Engineer: A tyrosine ringed by hydrophobic antibody side chains marks this site on a DUF2787 domain-containing protein from Vibrio. The target sequence is: MIEKHYGDLTLNSKLHQQLEQTIARYSIPKDTTRIALNCRNTSYYKTKEGVAPVEIQLKRENSRSDWNLVFVANFTYQDQATDSLDVYLYFHLLNHWCYQPDAGAASLSHPITTKVFQAWMCAFHEHLTQHVFDDIQVTQVR

The starting binder is an antibody Fv: VH: QITLKESGPTLVKPTQTLTLTCTFSGFSDPNPFVVDSWIRQPPGKALEWLALILFKNNPGNNPSLKSRLTVTKDTSKNQVVLTMTNMDPVDTATYYCARQDLYTGLEYWGQGTLVTVSS VL: DIQMTQSPSSLSTSVGDRVTITCRASQGNSKSLAWYQQKPGKAPKLLIYEIDILESGVASRFSGSGSGTDFTFTISSLQPEDVATYFCQQFNGSSITFGQGTKLEIK

Structure prediction before any mutation:
């Protein structure tokens, strides 16, 4: 199961259900304590347009513990000439801070950053529902 | 392998501006979640964090020094540059650059460079 | 602005003894707490990150624990090569804070 509550933040219930369904498709070794979920649209890497790739990292103490989201992030090319992705939006749920372009790092408890995170969750859930990501992978971090 | 190398002057006069460059080599996999930091240590004293760059170019500076510090990153050169204005003899220290992943600590450190500030 | 208060500032003890070093954060709930070992003339070495996770290649006699504002670093059985200064460190996304250090010596 995946933890819903991160201080005063609560995951969108539809996204939470979608994340649990997505993770359940994978056989995760019992001694694994940290995983990365990567959701990609492979055409984005060619066109540099459309839905940007997403990474979510989860950790747990042991095989009987719930997963905690550590962070959620997406990535963009800076422009059409750049061949490397950079972090665009980053939400560190466990340590309660976030990063936005031009604004930098800020507390995730501030009402404005909370609204940005809520909008991000709604968009990501919609993209999962619409099957926008054609490449979804879970990898072991630890 | 992986190395970080600090370069710049080792002797600076009071009031001058210090510029230090950290050059990164040996990193084979791109990792967008790196944080690069400058840290100093006066002889026999504690570590003092100076500045960092989060992701592509979002600096954070030690509040007690923030008006004196500028940190920039040039990814095409694999370099991070620290500029520190109005140097004083109390700024004499070994200066380190270091890199971390966001979910770890500062795993990679340079060997450090001693900067002496005296007339 | 998070401040880290580390204690003791120095400690002298015997090989085989259990060593305990503490850090207190001025504000709570940081899970980005790390511990470093520094030997004279050398750069710091990461030992523990995320409160209690050992860095790869670090001996199992080192451990970390804690929550909220109070964190503990432990050496279960002191070895001669553990003579060093130890620092705690916190990161909040925009700034890093080190504790003032604990100098560990053998009697």
């Amino acid at each position: 199961m995946i933890e819903k509550h991160y201080g005063d933040l609560t995951l969108n219930s539809k996204l939470h259900q979608q994340l649990e369904q997505t993770i359940a498709r994978y056989s995760i070794p019992k001694d694994t304590t940290r995983i990365a979920l990567n959701c990609r649209n492979t055409s984005y890497y060619k066109t540099k347009e459309g839905v940007a790739p997403v990474e979510i990292q989860l950790k747990r103490e042991n095989s009987r513990s719930d997963w905690n989201l550590v962070f959620v992030a997406n990535f963009t090319y800076q422009d059409q000439a750049t061949d490397s992705l950079d972090v665009y939006l980053y939400f560190h749920l466990l340590n309660h801070w976030c990063y936005q372009p031009d604004a930098g790092a800020a507390s995730l408890s501030h009402p404005i950053t909370t609204k940005v995170f809520q909008a991000w969750m709604c968009a990501f859930h919609e993209h999962l529902t619409q099957h926008v990501f054609d490449d979804i992978q879970v990898t072991q971090v630890r | 392998q992986i190395t970080l190398k600090e370069s710049g002057p080792t002797l600076v006069k009071p009031t001058q501006t210090l510029t230090l460059t950290c050059t990164f080599s040996g990193f084979s996999d791109p990792n967008p979640f790196v944080v690069d930091s400058w840290i100093r240590q006066p002889p026999g004293k504690a570590l003092e964090w100076l500045a960092l760059i989060l992701f592509k170019n979002n600096p954070g500076n030690n509040p007690s020094l923030k008006s004196r510090l500028t940190v920039t990153k040039d990814t095409s050169k694999n370099q991070v540059v620290l500029t520190m204005t109005n140097m004083d003899p109390v700024d004499t220290a070994t200066y380190y650059c270091a890199r971390q992943d966001l979910y770890t600590g500062l795993e990679y450190w340079g060997q450090g460079t001693l900067v002496t500030v005296s007339s | 602005d998070i401040q880290m208060t580390q204690s003791p500032s120095s400690l002298s003890t015997s090989v085989g003894d259990r060593v305990t070093i503490t850090c207190r954060a001025s504000q709570g709930n940081s899970k980005s707490l790390a511990w470093y070992q520094q030997k004279p003339g050398k750069a710091p070495k990461l030992l523990i990150y995320e409160i209690d996770i050992l860095e790869s290649g670090v001996a199992s006699r080192f451990s970390g624990s804690g929550s909220g504002t109070d964190f503990t670093f432990t050496i279960s059985s002191l070895q001669p090569e553990d003579v060093a200064t130890y620092f705690c460190q916190q990161f909040n996304g925009s700034s890093i804070t080190f504790g003032q250090g604990t100098k560990l010596e053998i009697k």

Analyst: That is target Tyr90. Binder residues carry HC or LC, for heavy or light chain, and are numbered sequentially along each chain. Every structure and binding verdict here is computed rather than measured.

Engineer: In CDR-H2, HC Phe55 rests against target Val87, Tyr90 and Tyr99, and HC Lys56 against target Asp86. What does HC p.Phe55Met/p.Lys56Asn do to affinity?

Analyst: It sharply reduces predicted affinity, so the start remains the running best. The variant cannot be placed reliably on the target, and neither change can be blamed alone.

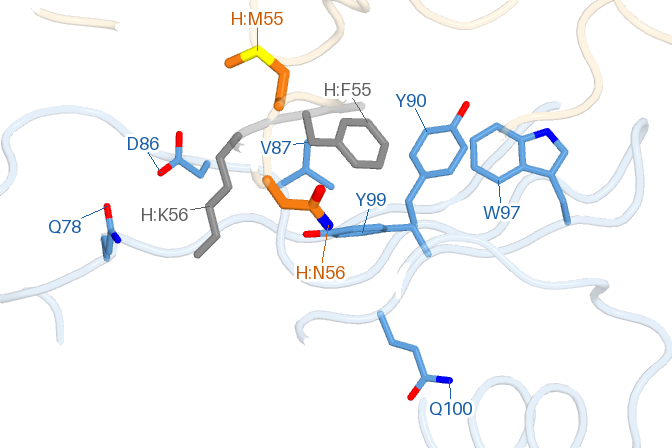
HC p.Phe55Met/p.Lys56Asn is overlaid on the earlier pose near target Asp86, Val87, Tyr90 and Tyr99, with old side chains gray, new ones orange and target residues blue. Throughout, dashed lines are the polar contacts of just the one model drawn; a bond that most other predictions lack is treated as absent in the text.

Engineer: Does HC p.Phe55Tyr, which keeps a ring for those same neighbours, improve complementarity?

Analyst: No, predicted binding is far worse, and the change is dropped. There is no dependable pose to inspect, but tyrosine adds only a hydroxyl, so the spot may lack room or a partner for it.

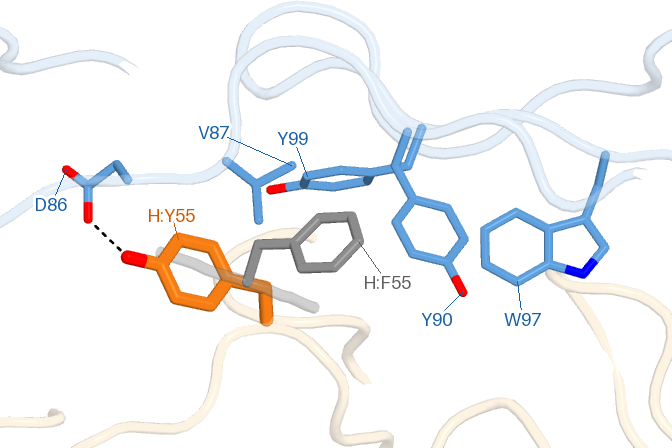
HC p.Phe55Tyr is shown with target Val87, Tyr90, Trp97 and Tyr99.

Engineer: LC Phe91 in CDR-L3 only grazes target Trp97. Is LC p.Phe91Asp favourable or unfavourable?

Analyst: Strongly unfavourable in the prediction, so the running best stands. No trustworthy pose emerges, and so faint a contact does not explain the loss. This position usually lies near the junction of the antibody chains, where a charge may be disruptive.

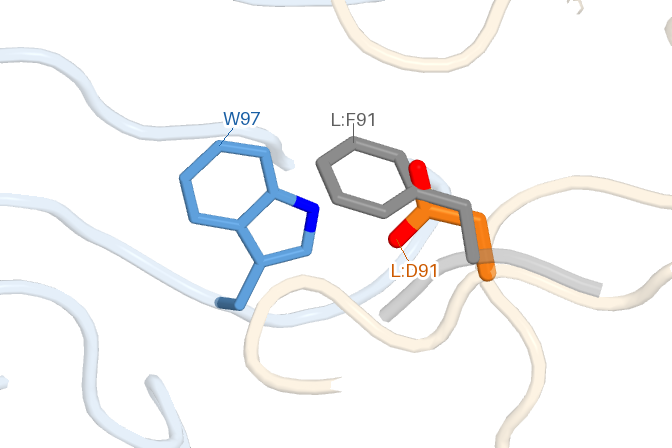
LC p.Phe91Asp is overlaid on the earlier pose beside target Trp97.

Engineer: HC Tyr103 in CDR-H3 lies against target Arg34 and Gln57. How does HC p.Tyr103Glu affect affinity?

Analyst: It greatly raises predicted affinity, and this variant becomes the running best. The glutamate contacts target Arg34 and Phe71, forms a salt bridge with that arginine, and hydrogen-bonds to target Tyr90 and His92. A carboxylate probably suits this cluster of positive charge and hydrogen-bond donors better than a neutral ring.

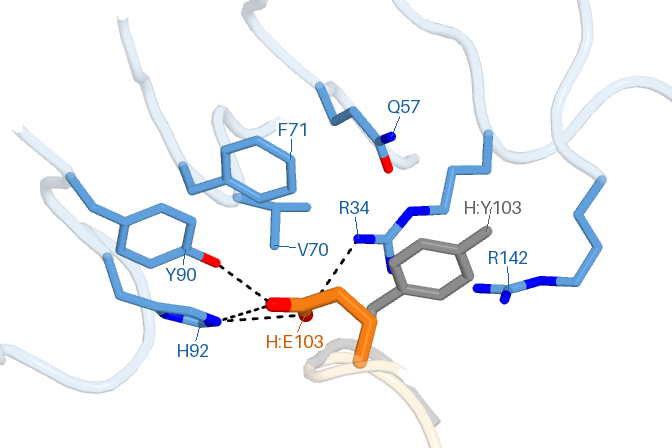
HC p.Tyr103Glu is shown among target Arg34, Gln57, Phe71, Tyr90 and His92.

Engineer: HC Phe33 in CDR-H1 nestles among target Glu55, Phe71, Phe75, Val87 and Tyr90. Does HC p.Phe33Gln improve the fit?

Analyst: No, modelled binding worsens greatly, and phenylalanine stays. Of those partners, glutamine keeps only target Phe75, while HC Pro32 loses its contact with that ring. New hydrogen bonds from HC Asn31 and HC Asn57 apparently cannot make up for a polar amide in a largely hydrophobic patch.

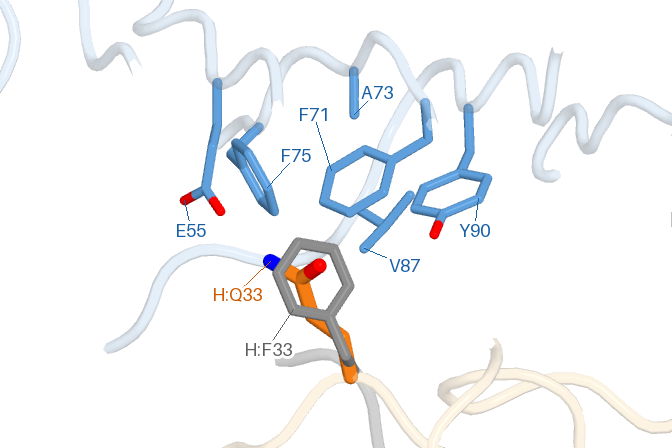
HC p.Phe33Gln is shown with target Glu55, Phe71, Phe75, Val87 and Tyr90.

Engineer: In the running best, HC Lys56 makes a salt bridge with target Asp86 and a hydrogen bond to target Gln78. Is HC p.Lys56Tyr favourable or unfavourable?

Analyst: Neither; it is predicted to be about neutral and is not kept. Tyrosine lies against target Gln78, Val87 and Tyr88, hydrogen-bonds to target Thr76, and makes a backbone hydrogen bond to target Asp86. These contacts may roughly repay the lost salt bridge.

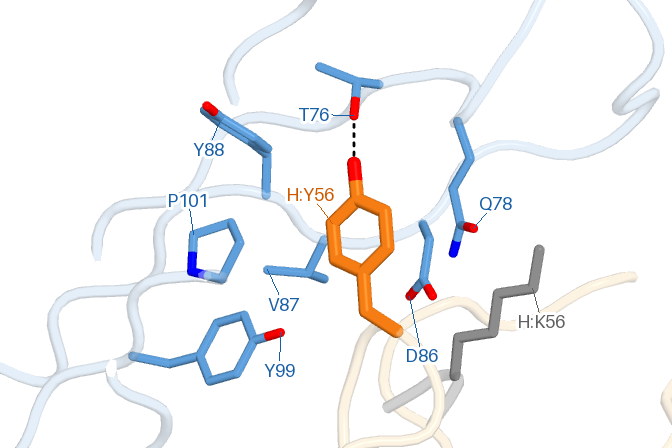
HC p.Lys56Tyr is shown near target Thr76, Gln78, Asp86, Val87 and Tyr88.

Engineer: HC Pro32 touches target Phe75, at the aromatic patch holding HC Phe33. What does HC p.Pro32Leu/p.Phe33Trp do to affinity?

Analyst: It reduces predicted affinity, so neither change is kept. Leucine still touches target Phe75, and tryptophan retains the old ring's partners while adding target Ala73. The contacts do not explain the decline; crowding or the loss of proline's rigidity might.

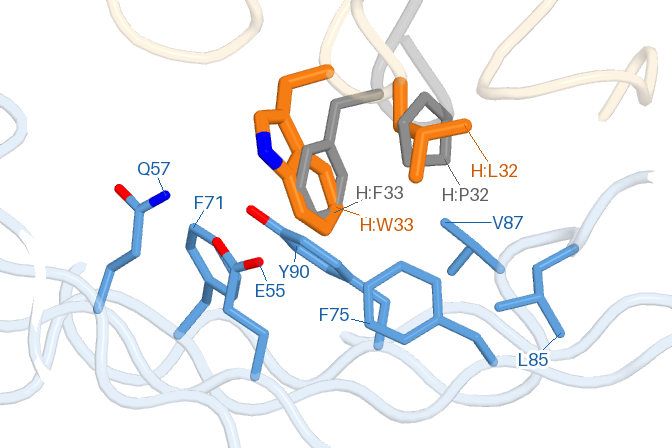
HC p.Pro32Leu/p.Phe33Trp is shown with target Phe71, Phe75, Val87 and Tyr90.

Engineer: HC Leu106 in CDR-H3 has no persistent target contact, and LC Lys31 in CDR-L1 makes a backbone hydrogen bond to target Asn95. Does HC p.Leu106Phe/LC p.Lys31Glu improve complementarity?

Analyst: Yes, predicted binding improves, and both changes enter the running best. The glutamate keeps the backbone bond, leans on target Leu94 and Asn95, and forms a salt bridge with target Lys59, though LC Ser32 loses its hydrogen bond to target Asn95. Charge pairing is a plausible reason, but HC Phe106, also without a lasting target contact, could contribute indirectly.

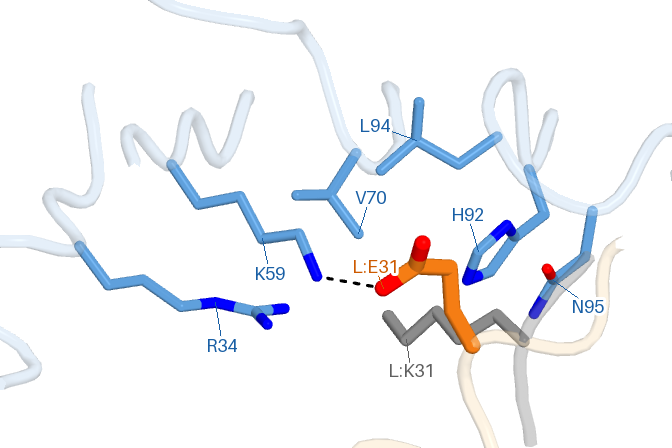
LC p.Lys31Glu is shown near target Lys59, Leu94 and Asn95.

Engineer: HC p.Phe55Ser removes the ring that meets target Val87, Tyr90 and Tyr99. Is that favourable or unfavourable?

Analyst: Heavily unfavourable for computed binding, so the ring stays. The variant has no reliable placement, but serine is probably too small and polar to cover that surface.

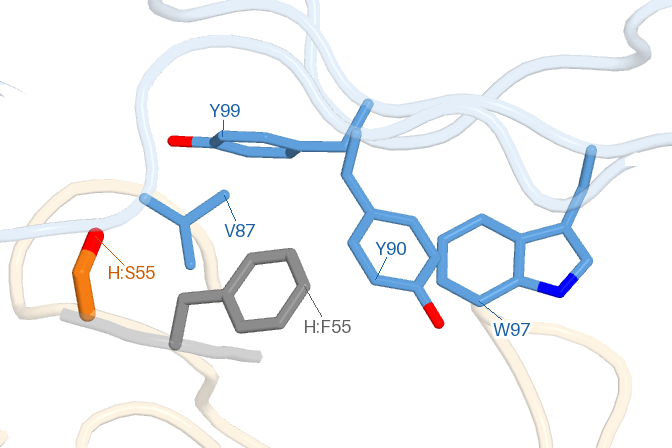
HC p.Phe55Ser is overlaid on the earlier pose with target Val87, Tyr90, Trp97 and Tyr99.

Engineer: LC Ser32 now just brushes target Asn95, as LC Phe91 does target Trp97. What happens to affinity with LC p.Ser32Glu/p.Phe91Leu?

Analyst: It is predicted to fall steeply, and the running best holds. The glutamate skims target Lys59, His92 and Asn95 without a salt bridge, and the leucine hardly reaches target Asn95. An unpaired charge, the missing ring or both could be responsible.

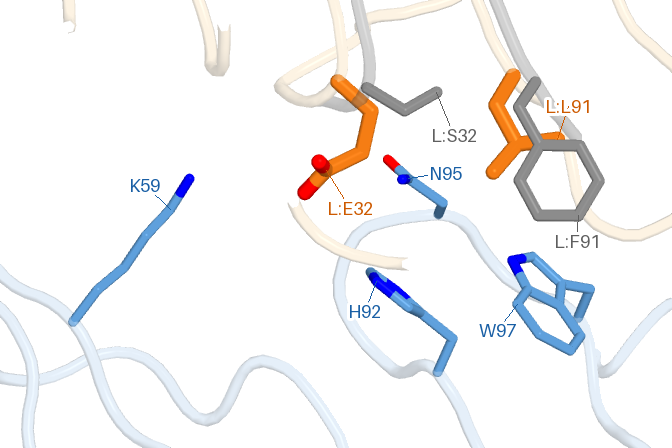
LC p.Ser32Glu/p.Phe91Leu is shown with target Lys59, His92, Asn95 and Trp97.

Engineer: HC Pro32 sits against target Phe75, while LC Asn92 in CDR-L3 grazes target Trp97. Does HC p.Pro32Phe/LC p.Asn92Phe improve the fit?

Analyst: No, expected binding is much worse, and both are dropped. HC Phe32 finds no stable target contact, and LC Phe92 only brushes target Asn95 and Trp97. The added bulk seems to buy little packing while giving up the proline's, though the effects cannot be separated.

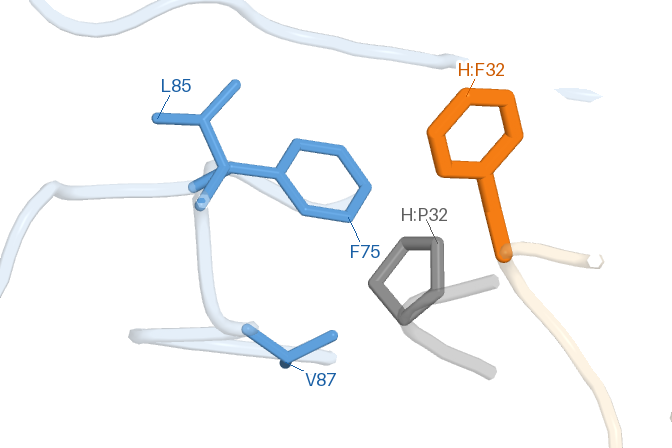
HC p.Pro32Phe is shown near target Phe75, Leu85 and Val87.

Engineer: HC p.Pro32Glu/p.Leu54Phe replaces that proline along with a CDR-H2 leucine touching target Trp97 and Tyr99. Is it favourable or unfavourable?

Analyst: Very unfavourable in the prediction, so it is set aside. HC Phe54 keeps the leucine's partners, but HC Glu32 loses hold of target Phe75, and the salt bridge from LC Glu31 to target Lys59 disappears. Either change might shift how the antibody sits.

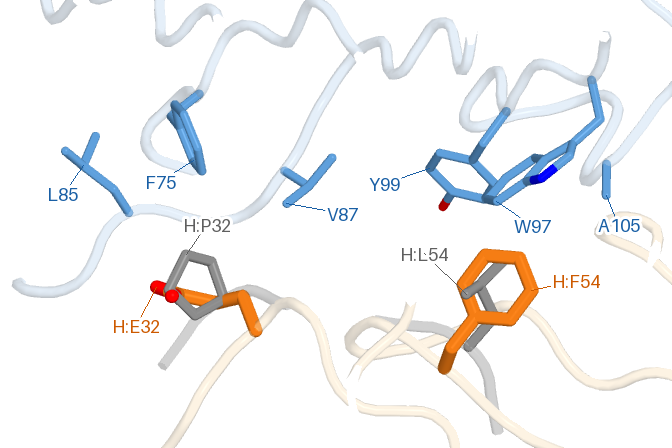
HC p.Pro32Glu/p.Leu54Phe is shown with target Phe75, Trp97 and Tyr99.

Engineer: LC Ser30 in CDR-L1 has only a glancing contact with target Asn95. What does LC p.Ser30Gly do to affinity?

Analyst: It raises predicted affinity and joins the running best. Glycine merely skims target Leu94, Asn95 and His96, and LC Glu31 loses its packing against target Asn95, so contacts do not account for the gain. Glycine may allow a less strained loop shape.

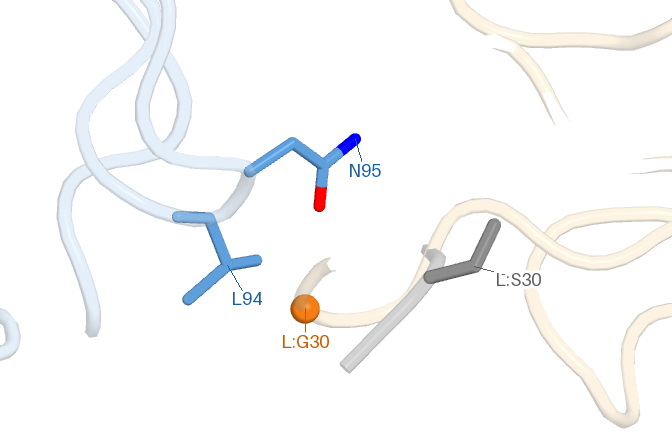
LC p.Ser30Gly is shown beside target Leu94 and Asn95.

Engineer: Does LC p.Phe91Glu improve complementarity where the ring lightly meets target Trp97?

Analyst: No, modelled binding worsens severely, and the running best is unchanged. As with aspartate, no credible pose results. Extra length does not rescue an acid here, which suggests that the ring has a structural role.

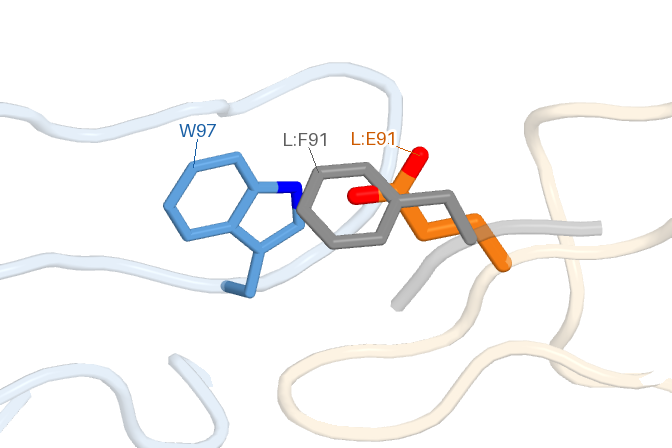
LC p.Phe91Glu is overlaid on the earlier pose next to target Trp97.

Engineer: HC Phe55 covers target Val87, Tyr90 and Tyr99, and LC Ser32 grazes target Asn95. Is HC p.Phe55Arg/LC p.Ser32Gly favourable or unfavourable?

Analyst: Unfavourable by a wide predicted margin, so neither is kept. Arginine lies against target Gln78 and Asp86 instead, HC Lys56 loses its salt bridge to that aspartate, and the glycine still grazes target Asn95. Vacating the hydrophobic surface is the likely cost, in line with the other HC Phe55 variants, although the glycine may share the blame.

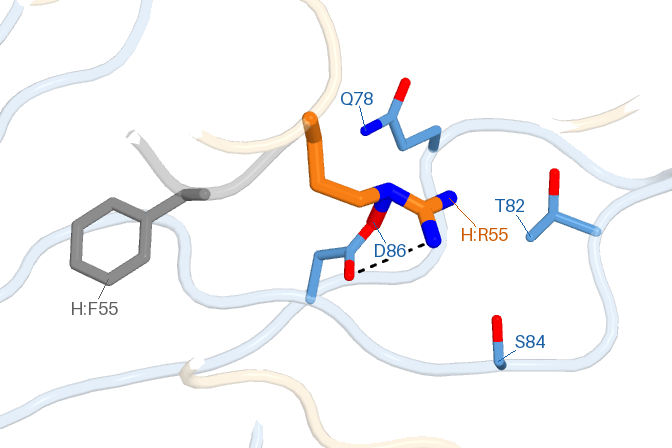
HC p.Phe55Arg is shown near target Gln78, Thr82, Ser84 and Asp86, with the old binder overlaid on the new pose.

Engineer: HC Lys56 pairs with target Asp86, and HC Asn58, also in CDR-H2, touches target Tyr99. How does HC p.Lys56Arg/p.Asn58Ser affect affinity?

Analyst: It raises computed affinity, making this the running best. Arginine hydrogen-bonds to the backbone of target Thr76, Asp86 and Val87 and to the threonine's side chain, while lying along target Asp86, Val87 and Tyr88. Serine only brushes target Tyr99 and Gly104. HC Phe55 gains a backbone hydrogen bond to target Tyr99, and both it and LC Phe91 settle against target Trp97. Arginine's broad array of donors probably suits the backbone carbonyls, but the smaller serine may also help the loop settle.

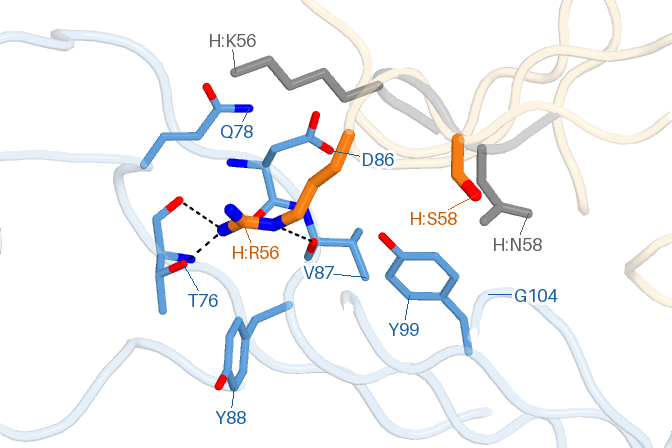
HC p.Lys56Arg/p.Asn58Ser is shown with target Thr76, Asp86, Val87, Tyr88, Tyr99 and Gly104.

Engineer: HC Phe33 still contacts target Glu55, Phe71, Phe75, Val87 and Tyr90. Does HC p.Phe33Met improve the fit?

Analyst: No, predicted binding is about the same, so phenylalanine stays. Methionine retains target Phe71, Phe75 and Tyr90. Since the similarly sized glutamine fared so poorly, hydrophobic contact seems to matter more here than aromaticity.

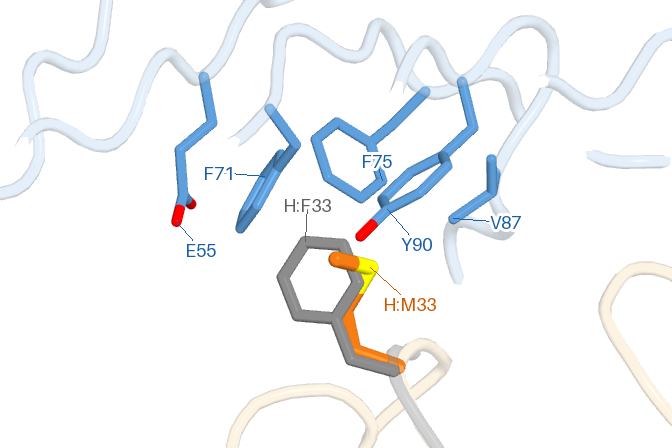
HC p.Phe33Met is shown among target Glu55, Phe71, Phe75, Val87 and Tyr90.

Engineer: Which design is best overall?

Analyst: The one carrying HC p.Lys56Arg/p.Asn58Ser/p.Tyr103Glu/p.Leu106Phe and LC p.Ser30Gly/p.Lys31Glu. It is predicted to bind far better than the start, with a confidently modelled interface. Its sequence is: VH: QITLKESGPTLVKPTQTLTLTCTFSGFSDPNPFVVDSWIRQPPGKALEWLALILFRNSPGNNPSLKSRLTVTKDTSKNQVVLTMTNMDPVDTATYYCARQDLETGFEYWGQGTLVTVSS VL: DIQMTQSPSSLSTSVGDRVTITCRASQGNGESLAWYQQKPGKAPKLLIYEIDILESGVASRFSGSGSGTDFTFTISSLQPEDVATYFCQQFNGSSITFGQGTKLEIK

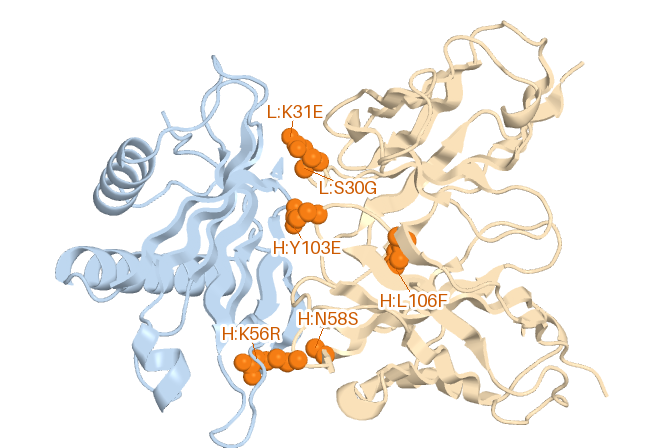
The whole final complex is shown with the target pale blue, the binder pale orange and the side chains that differ from the start as orange spheres.

Engineer: What does this target want from a binder?

Analyst: The predictions favour hydrophobic cover for its strands. That means phenylalanine at HC 55, phenylalanine or methionine at HC 33, and HC Pro32 against target Phe75. HC Leu54, HC Leu102 and LC Phe91 gather around target Trp97, though neither leucine was varied alone.

They also favour acids facing the target's basic patch. The clearest case is HC Glu103 at target Arg34, alongside LC Glu31 at target Lys59 and the unchanged LC Glu50, which pairs with both and with target Arg142. Glycine is preferred at LC 30. Arginine at HC 56 suits the backbone around target Asp86, although it, like LC Glu31, was favoured only as part of a pair.

The predictions argue against replacing HC Phe55, even with tyrosine, and against a polar amide at HC 33 or an acid at LC 91. Replacing HC Pro32 also looks risky, though that evidence comes entirely from paired changes.